Nanobody variants against dihydroneopterin aldolase

The target is dihydroneopterin aldolase from a Verrucomicrobiaceae bacterium, possibly one domain of the protein. The site is a largely helical surface, bordered by loop and strand residues.

Target sequence: MSSSTTRRRNSAGFPPPTLSNSISTNPPASSSRRLSDRNSFPMQTPDTIEIRRLRVETHIGVPDEERAASQTLLVTIRMTPSQGFDGLADDISRTIDYYQVSLSIEALAAAKPRKLIETLATDIAGHLLENHPLSHVAITIEKHILPNTECVAVHIERAR

Starting nanobody (VHH): EVQLVESGGGLVQAGGSLRLSCAASGFTFSSVVHTWYRQAPGKEREWVAAIVDGDLTLYADSVKGRFTISRDNSKNTVYLQMNSLKPEDTAVYYCNVKLRRDRYPWTSYWGQGTQVTVSS

This is the structural model for those sequences.
């Protein structure tokens, strides 16, 4: 993913100072503020933890002979903890242990053969939501199988 | 040396139950994936169930609700409880363990298998 942390959220952000004053210049215009009528503050992007392109070994593929041999897939996981990063007190017990997450995903991939990478993605998302205090997960799995492209990838998102 | 010994197979009537055991030695359970596979005569080896981290269990659709995989760390043994057995469950059942150290690839180890025969 092209990880722009601020996601042009400028779609959601306020305009630059040059001409951003599209709301009437006066607070006393009690009922005529434009953008501010719904939300005067910019929407805050949730805090996330991302594991990028984790190598997992798995038996995957629709043809039996392909699935018989282990293949390496690349798994990207973006997790939104139910509670943001404020108030952690530098204590790992108050956040998601991404090392333990990575180990569990590697084991989940190794534990079962699957025909579809979509199935592995949904299994990972369900496992993470069930076992960690997350409000949202996004999973991308890359399979480097076709000639003439870098990879085939699936992407899913799930919320609690 | 990693060793896996299956036991508990046998002949049982349809609708009956069996419990398979896989006694393991030469490693600790804390970093492993345990799996049961089965192979019927003339067919490919088929994945049946797995247990990861002692709590996460996975099952093939054909056995969900009838089979239960579990682990007893004090005995270094994994079990497959098979209930409501059907003739199509007839197969040699194999215990498999996948081990991993650090960033090395998973290494797979197999038992010798135990025969399960379900008569109608």
């Amino acid at each position: 993913m092209s990880s722009s942390t601020t996601r042009r959220r400028n779609s959601a952000g306020f305009p630059p100072p040059t001409l951003s004053n599209s709301i009437s210049t006066n607070p006393p215009a009690s009922s005529s503020r434009r953008l501010s009528d719904r939300n005067s503050f910019p929407m805050q992007t949730p805090d996330t933890i991302e594991i990028r392109r984790l190598r997992v070994e798995t038996h995957i593929g629709v043809p039996d002979e392909e699935r018989a041999a282990s293949q390496t897939l690349l798994v990207t996981i973006r997790m939104t903890p139910s509670q943001g990063f404020d108030g952690l007190a530098d204590d790992i017990s108050r956040t998601i242990d991404y090392y333990q997450v990575s180990l569990s995903i590697e084991a989940l991939a190794a534990a079962k053969p699957r025909k579809l990478i979509e199935t592995l993605a949904t299994d990972i998302a369900g496992h993470l939501l069930e076992n960690h205090p997350l409000s949202h997960v996004a999973i991308t799995i890359e399979k480097h199988i076709l000639p003439n492209t870098e990879c085939v990838a699936v992407h899913i998102e799930r919320a609690r | 040396e990693v060793q896996l010994v299956e036991s508990g197979g046998g002949l049982v009537q349809a609708g009956g139950s069996l419990r398979l055991s896989c006694a393991a030695s030469g490693f600790t359970f804390s970093s492993v994936v345990h799996t049961w596979y089965r192979q019927a005569p003339g067919k490919e080896r088929e994945w049946v169930a797995a247990i990861v981290d002692g709590d996460l269990t996975l099952y093939a659709d054909s056995v969900k609700g009838r089979f239960t995989i579990s682990r007893d760390n004090s005995k270094n043994t994994v079990y497959l409880q098979m209930n409501s057995l059907k003739p199509e469950d007839t197969a040699v059942y194999y215990c498999n363990v996948k081990l991993r150290r650090d960033r090395y690839p998973w290494t797979s180890y197999w038992g010798q298998g135990t025969q399960v025969t379900v008569s109608s």

All structures and binding effects are computed, with no experimental measurements behind them. Numbering is sequential along each chain rather than by an antibody scheme. Each mutant edits the baseline, the best binder so far, and is compared with it.

(1) Val52Phe and Leu56Ile alter CDR2, where Val52 touches target Ala107 and Leu56 meets target Leu108 and His127. Predicted affinity is about unchanged, and the baseline stays. In a different pose, Phe52 lies against target Leu103 and Ser104, and Ile56 against Asn131, apparently trading one set of contacts for another.

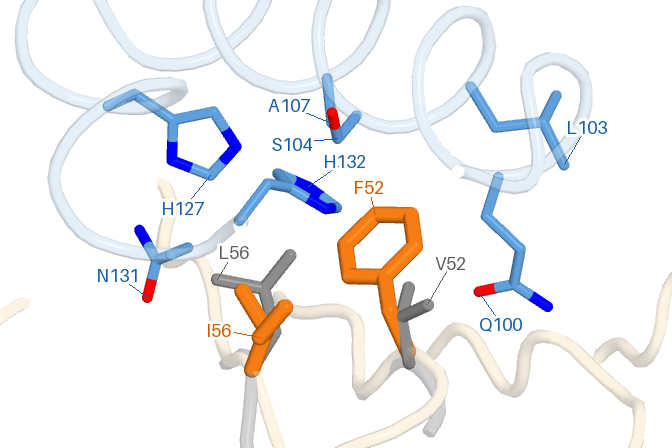
Val52Phe and Leu56Ile near target Leu103, Ser104 and Asn131, with old side chains gray, new ones orange and target residues blue. Here and below, any dashes link polar atoms that lie close in one sampled model; a bond that most other predictions lack is treated as absent in the text.

(2) Val33Lys and Lys98Gln replace a CDR1 valine resting on target Ala107 and Ala111 and a CDR3 lysine touching Ala110. The mutant ranks far worse. No reliable pose emerges, but burying a charge against the alanines is a plausible cause.

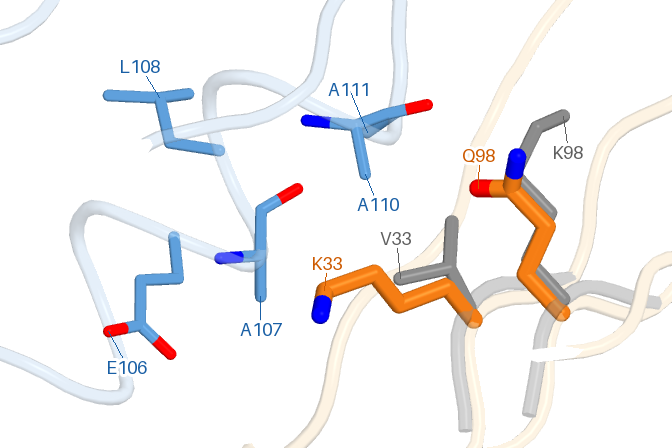
Val33Lys and Lys98Gln, overlaid on the baseline pose near target Ala107, Ala110 and Ala111.

(3) Thr35Ile changes a residue that grazes target Ala111, and Tyr104Phe one with no stable contact. The pair is predicted to strengthen binding and is carried forward. The pose shifts and Ile35 settles against Ala111, while Phe104 remains unengaged. Better nonpolar cover of the alanine may explain the gain, though neither edit is isolated.

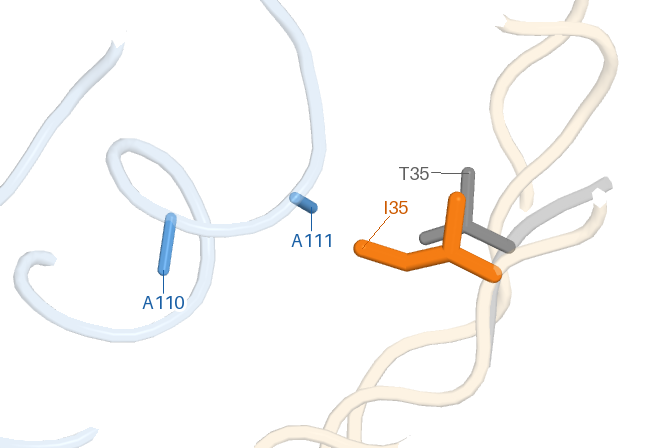
Thr35Ile beside target Ala110 and Ala111.

(4) Lys98Met and Arg100Leu remove two CDR3 charges: Lys98 brushes target Ala110, and Arg100 forms a salt bridge with target Glu106. Predicted affinity decreases. Leu100 contacts Glu106 and Ala107, and the shifted binder also reaches target Leu103 and Arg55, but this added packing probably cannot repay the lost charge pair.

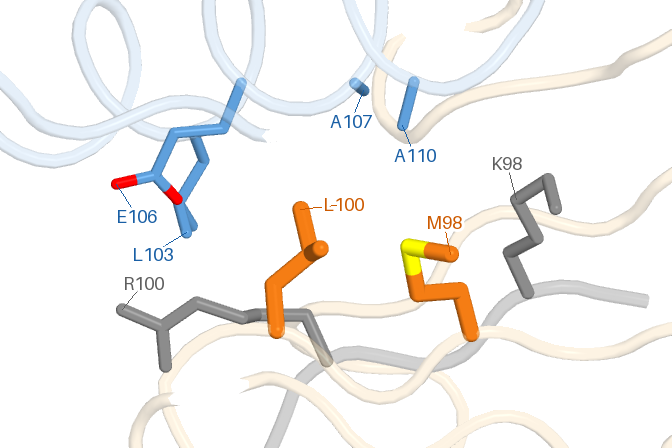
Arg100Leu and Lys98Met near target Glu106, Ala107 and Ala110.

(5) Val33Ser, Ala50Leu and Leu56Arg alter two residues covering target Ala111 and one skimming Leu108 and His127. The predicted loss is large, leaving no dependable pose. Serine may cover the alanine poorly, and leucine may crowd it.

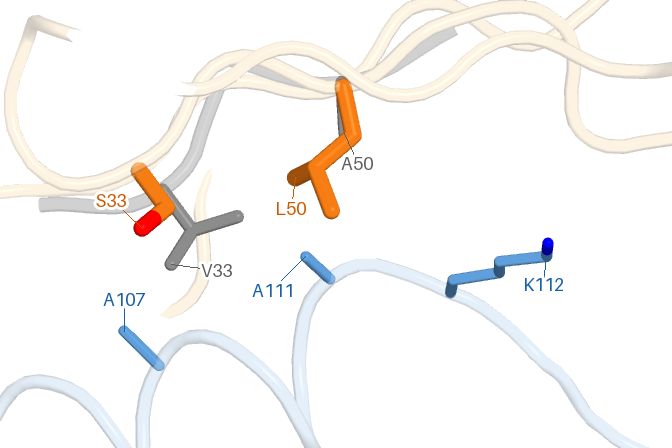
Val33Ser and Ala50Leu, overlaid on the baseline pose near target Ala107 and Ala111.

(6) Ser30Lys, Ile35Ala, Leu56Gln and Leu58Val come together. Ile35 sits against target Ala111, both leucines lightly touch target Leu108, and Ser30 has no steady partner. This mutant is expected to be a much weaker binder. Its placement is uncertain, though shortening residues 35 and 58 could leave a gap around Ala111.

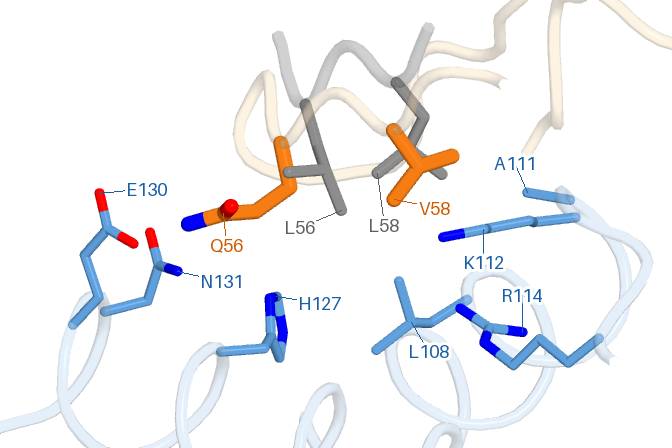
Leu58Val and Leu56Gln near target Leu108, Lys112 and His127.

(7) Val52Ile adds one carbon to a side chain touching target Ala107. Predicted affinity increases, making this the baseline. Ile52 spans target Ala107, Leu108 and Ala111, and in the shifted pose binder Lys98 hydrogen-bonds to the backbone of target Ala110. The extra carbon likely fills space along the nonpolar helix face.

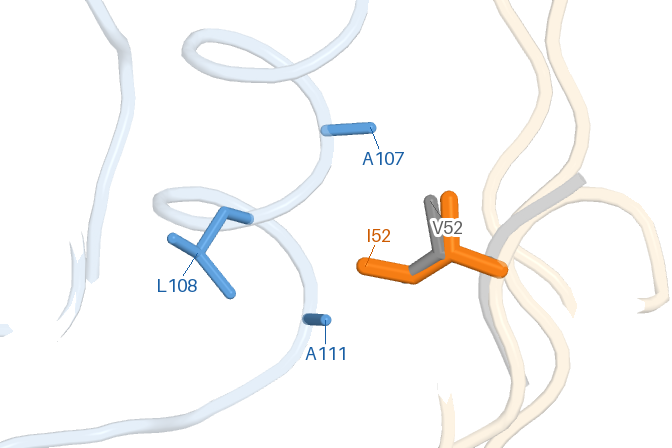
Val52Ile beside target Ala107, Leu108 and Ala111.

(8) Val32Pro, Val33Ile, Arg103Ser and Pro105Ser span CDR1 and CDR3. Val32 lacks steady contact, Val33 covers target Ala107 and Ala111, Arg103 bonds to target Ser102 and Glu106, and Pro105 grazes target Glu57. The mutant ranks about the same and is not kept. Ile33 adds target Ala110, perhaps offsetting the lost Arg103 bonds and the separation of binder Ile52 from Leu108.

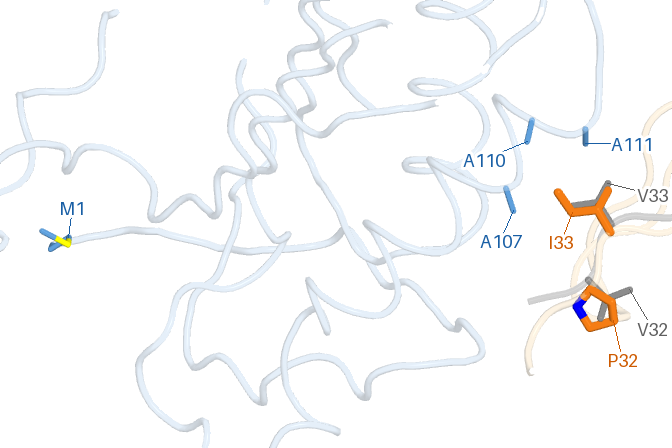
Val33Ile and Val32Pro with target Ala107, Ala110 and Ala111.

(9) The edits are Leu58Phe, Tyr59Ser, Arg100Lys and Trp106Glu. Leu58 touches target Leu108, Tyr59 has no stable partner, Arg100 pairs with target Glu106, and Trp106 lies across target Glu57, Ala107 and Ala110. The set is predicted to weaken binding. Phe58 gains contacts, but Lys100 makes no salt bridge and binder residue 106 retains only Glu57. Exchanging a broad ring for an acid near two target glutamates probably contributes.

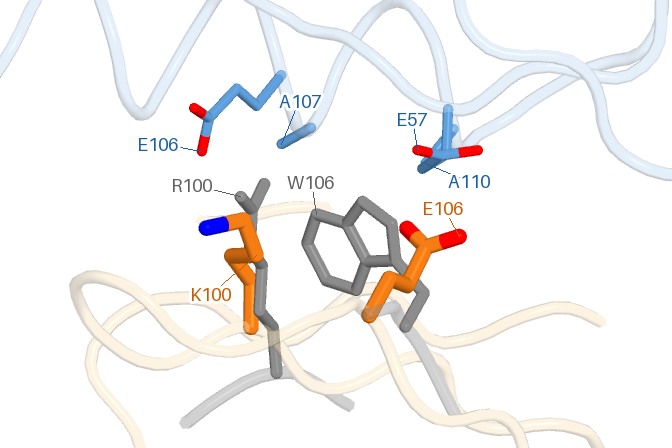
Trp106Glu and Arg100Lys near target Glu57, Glu106 and Ala110.

(10) Leu56Thr, Leu58Asp, Asp102Gly and Pro105Arg replace two leucines by target Leu108, an unengaged aspartate and a proline brushing target Glu57. The result is a predicted gain, and all four enter the baseline. Thr56 rests on target His127, while Asp58 and Arg105 form salt bridges with target Lys112 and Glu57, respectively. These pairs may outweigh the nearness of Asp58 to target Asp123 and the loss of binder Arg103's salt bridge.

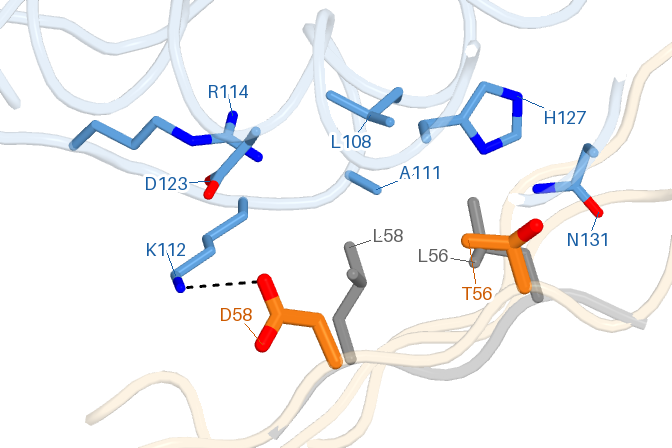
Leu58Asp and Leu56Thr near target Lys112, Asp123 and His127.

(11) Ile35Phe, Ile52Arg and Asp58Glu enlarge the residues contacting target Ala111, Ala107 with Leu108, and Lys112, respectively. Predicted affinity decreases sharply. With no trustworthy pose to inspect, crowding against the helix is only a possible explanation.

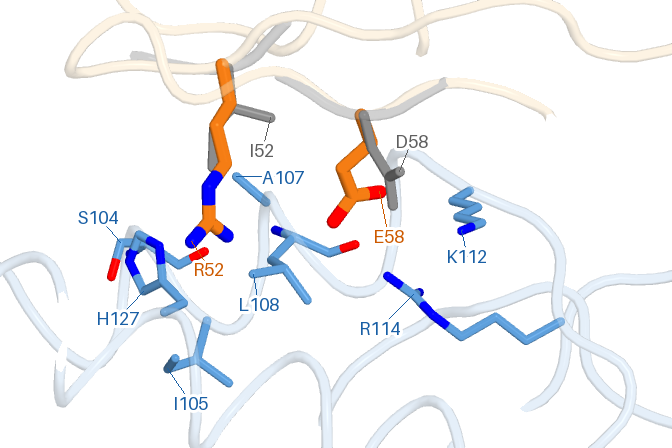
Ile52Arg and Asp58Glu, overlaid on the baseline pose near target Ala107, Leu108 and Lys112.

(12) Asp58Gly and Trp106Leu change the partner of target Lys112 and the ring covering target Glu106, Ala107 and Ala110. The mutant ranks far worse. Gly58 makes no lasting contact, Leu106 only skims the helix, and binder Lys98 and Arg100 lose hydrogen bonds to the target backbone. Two anchors seem to go at once, and their shares cannot be separated.

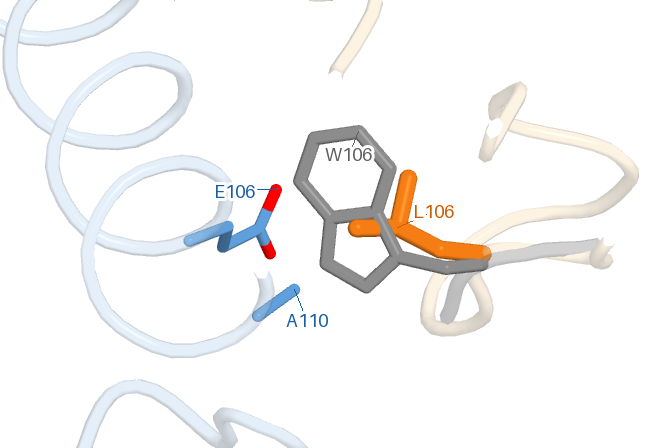
Trp106Leu near target Glu106 and Ala110, with the baseline overlaid on the new pose.

(13) Asp53Pro, Arg100Lys and Arg103Gly are combined. Asp53 has no steady contact, Arg100 bonds to target Glu106 and the Leu103 backbone, and Arg103 grazes Glu106. The mutant is expected to be a stronger binder and becomes the baseline. Lys100 keeps the salt bridge, Pro53 brushes target Ala107, and Gly103 is unengaged. The contacts do not explain the gain; altered loop shape might.

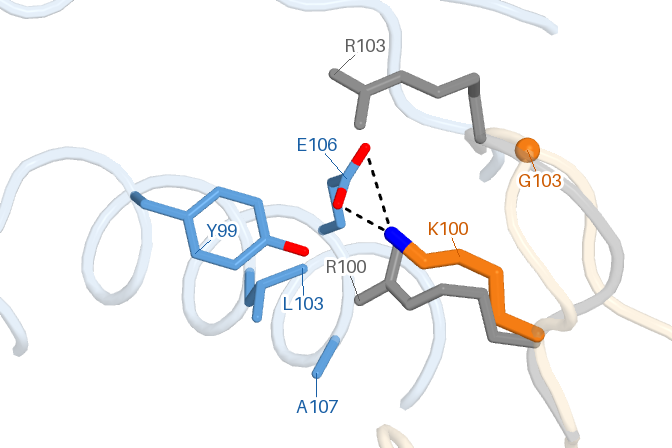
Arg100Lys and Arg103Gly near target Leu103 and Glu106.

(14) Ile52Arg alone replaces the side chain lying on target Ala107 and Leu108. It is predicted to weaken binding. Arg52 touches both residues, but the pose shifts, parting binder Thr56 from target His127 and breaking binder Lys98's hydrogen bond to Ala110. A long, charged side chain apparently unsettles the fit on this nonpolar patch.

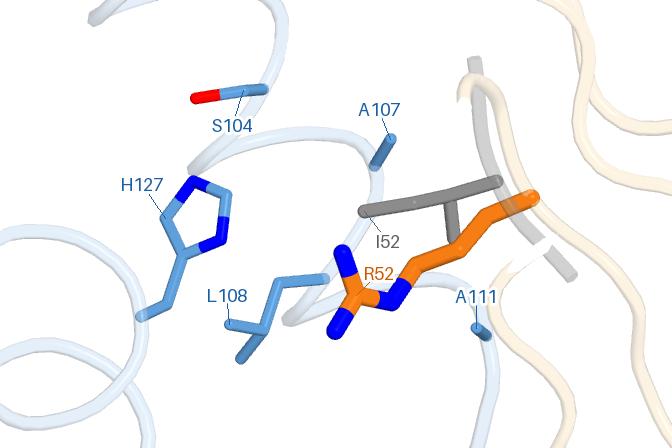
Ile52Arg with target Ala107, Leu108 and His127.

(15) Thr56Gln changes the contact with target His127, and Phe104Leu a ring that now rests on target Arg55 and Thr72. The outcome is a predicted loss. Gln56 adds a hydrogen bond to His127, but Leu104 disengages and binder Arg105 loses its salt bridge to target Glu57. A looser hold on the strands likely outweighs the added bonding.

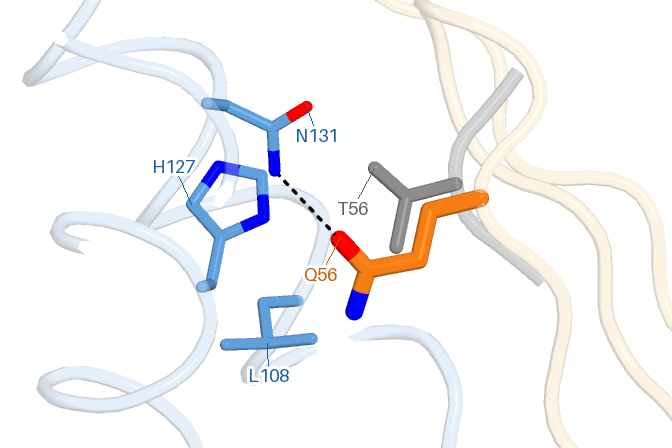
Thr56Gln near target Leu108, His127 and Asn131.

The best design is mutant 13, which ranks far better than the start and has a confidently predicted interface. It carries Thr35Ile, Val52Ile, Asp53Pro, Leu56Thr, Leu58Asp, Arg100Lys, Asp102Gly, Arg103Gly, Tyr104Phe and Pro105Arg.

Final nanobody: EVQLVESGGGLVQAGGSLRLSCAASGFTFSSVVHIWYRQAPGKEREWVAAIIPGDTTDYADSVKGRFTISRDNSKNTVYLQMNSLKPEDTAVYYCNVKLKRGGFRWTSYWGQGTQVTVSS

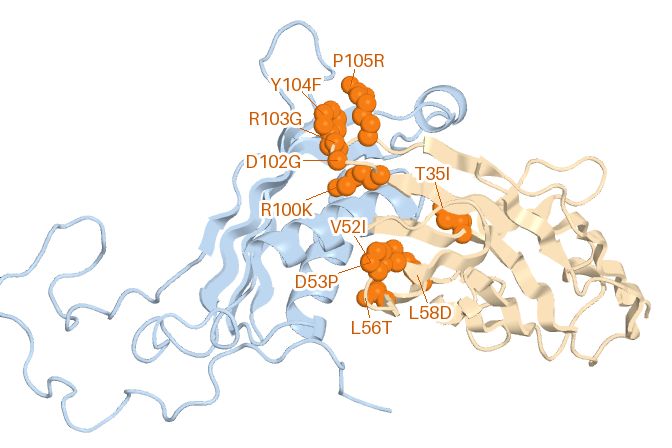
The final complex, with the target pale blue, the binder pale orange and side chains that differ from the start as orange spheres.

The predictions favor compact nonpolar cover over target Ala107, Leu108 and Ala111, supplied by binder Val33, Ile35, Ala50 and Ile52. Only position 52 is tested alone, and there isoleucine outranks valine and arginine. Binder Trp47, never edited, and Lys98 hydrogen-bond to the backbone of target Ala111 and Ala110, respectively.

Around this core, the predictions favor complementary charges: an acid at binder 58 for target Lys112, and bases at 100 and 105 for target Glu106 and Glu57. They also favor aromatic rings, with binder Trp106 over the helix and Phe104 against the strands, while Thr56 meets target His127. They disfavor mutants that bring charge or excess bulk into the core or strip away these rings and salt bridges, even when new contacts appear elsewhere.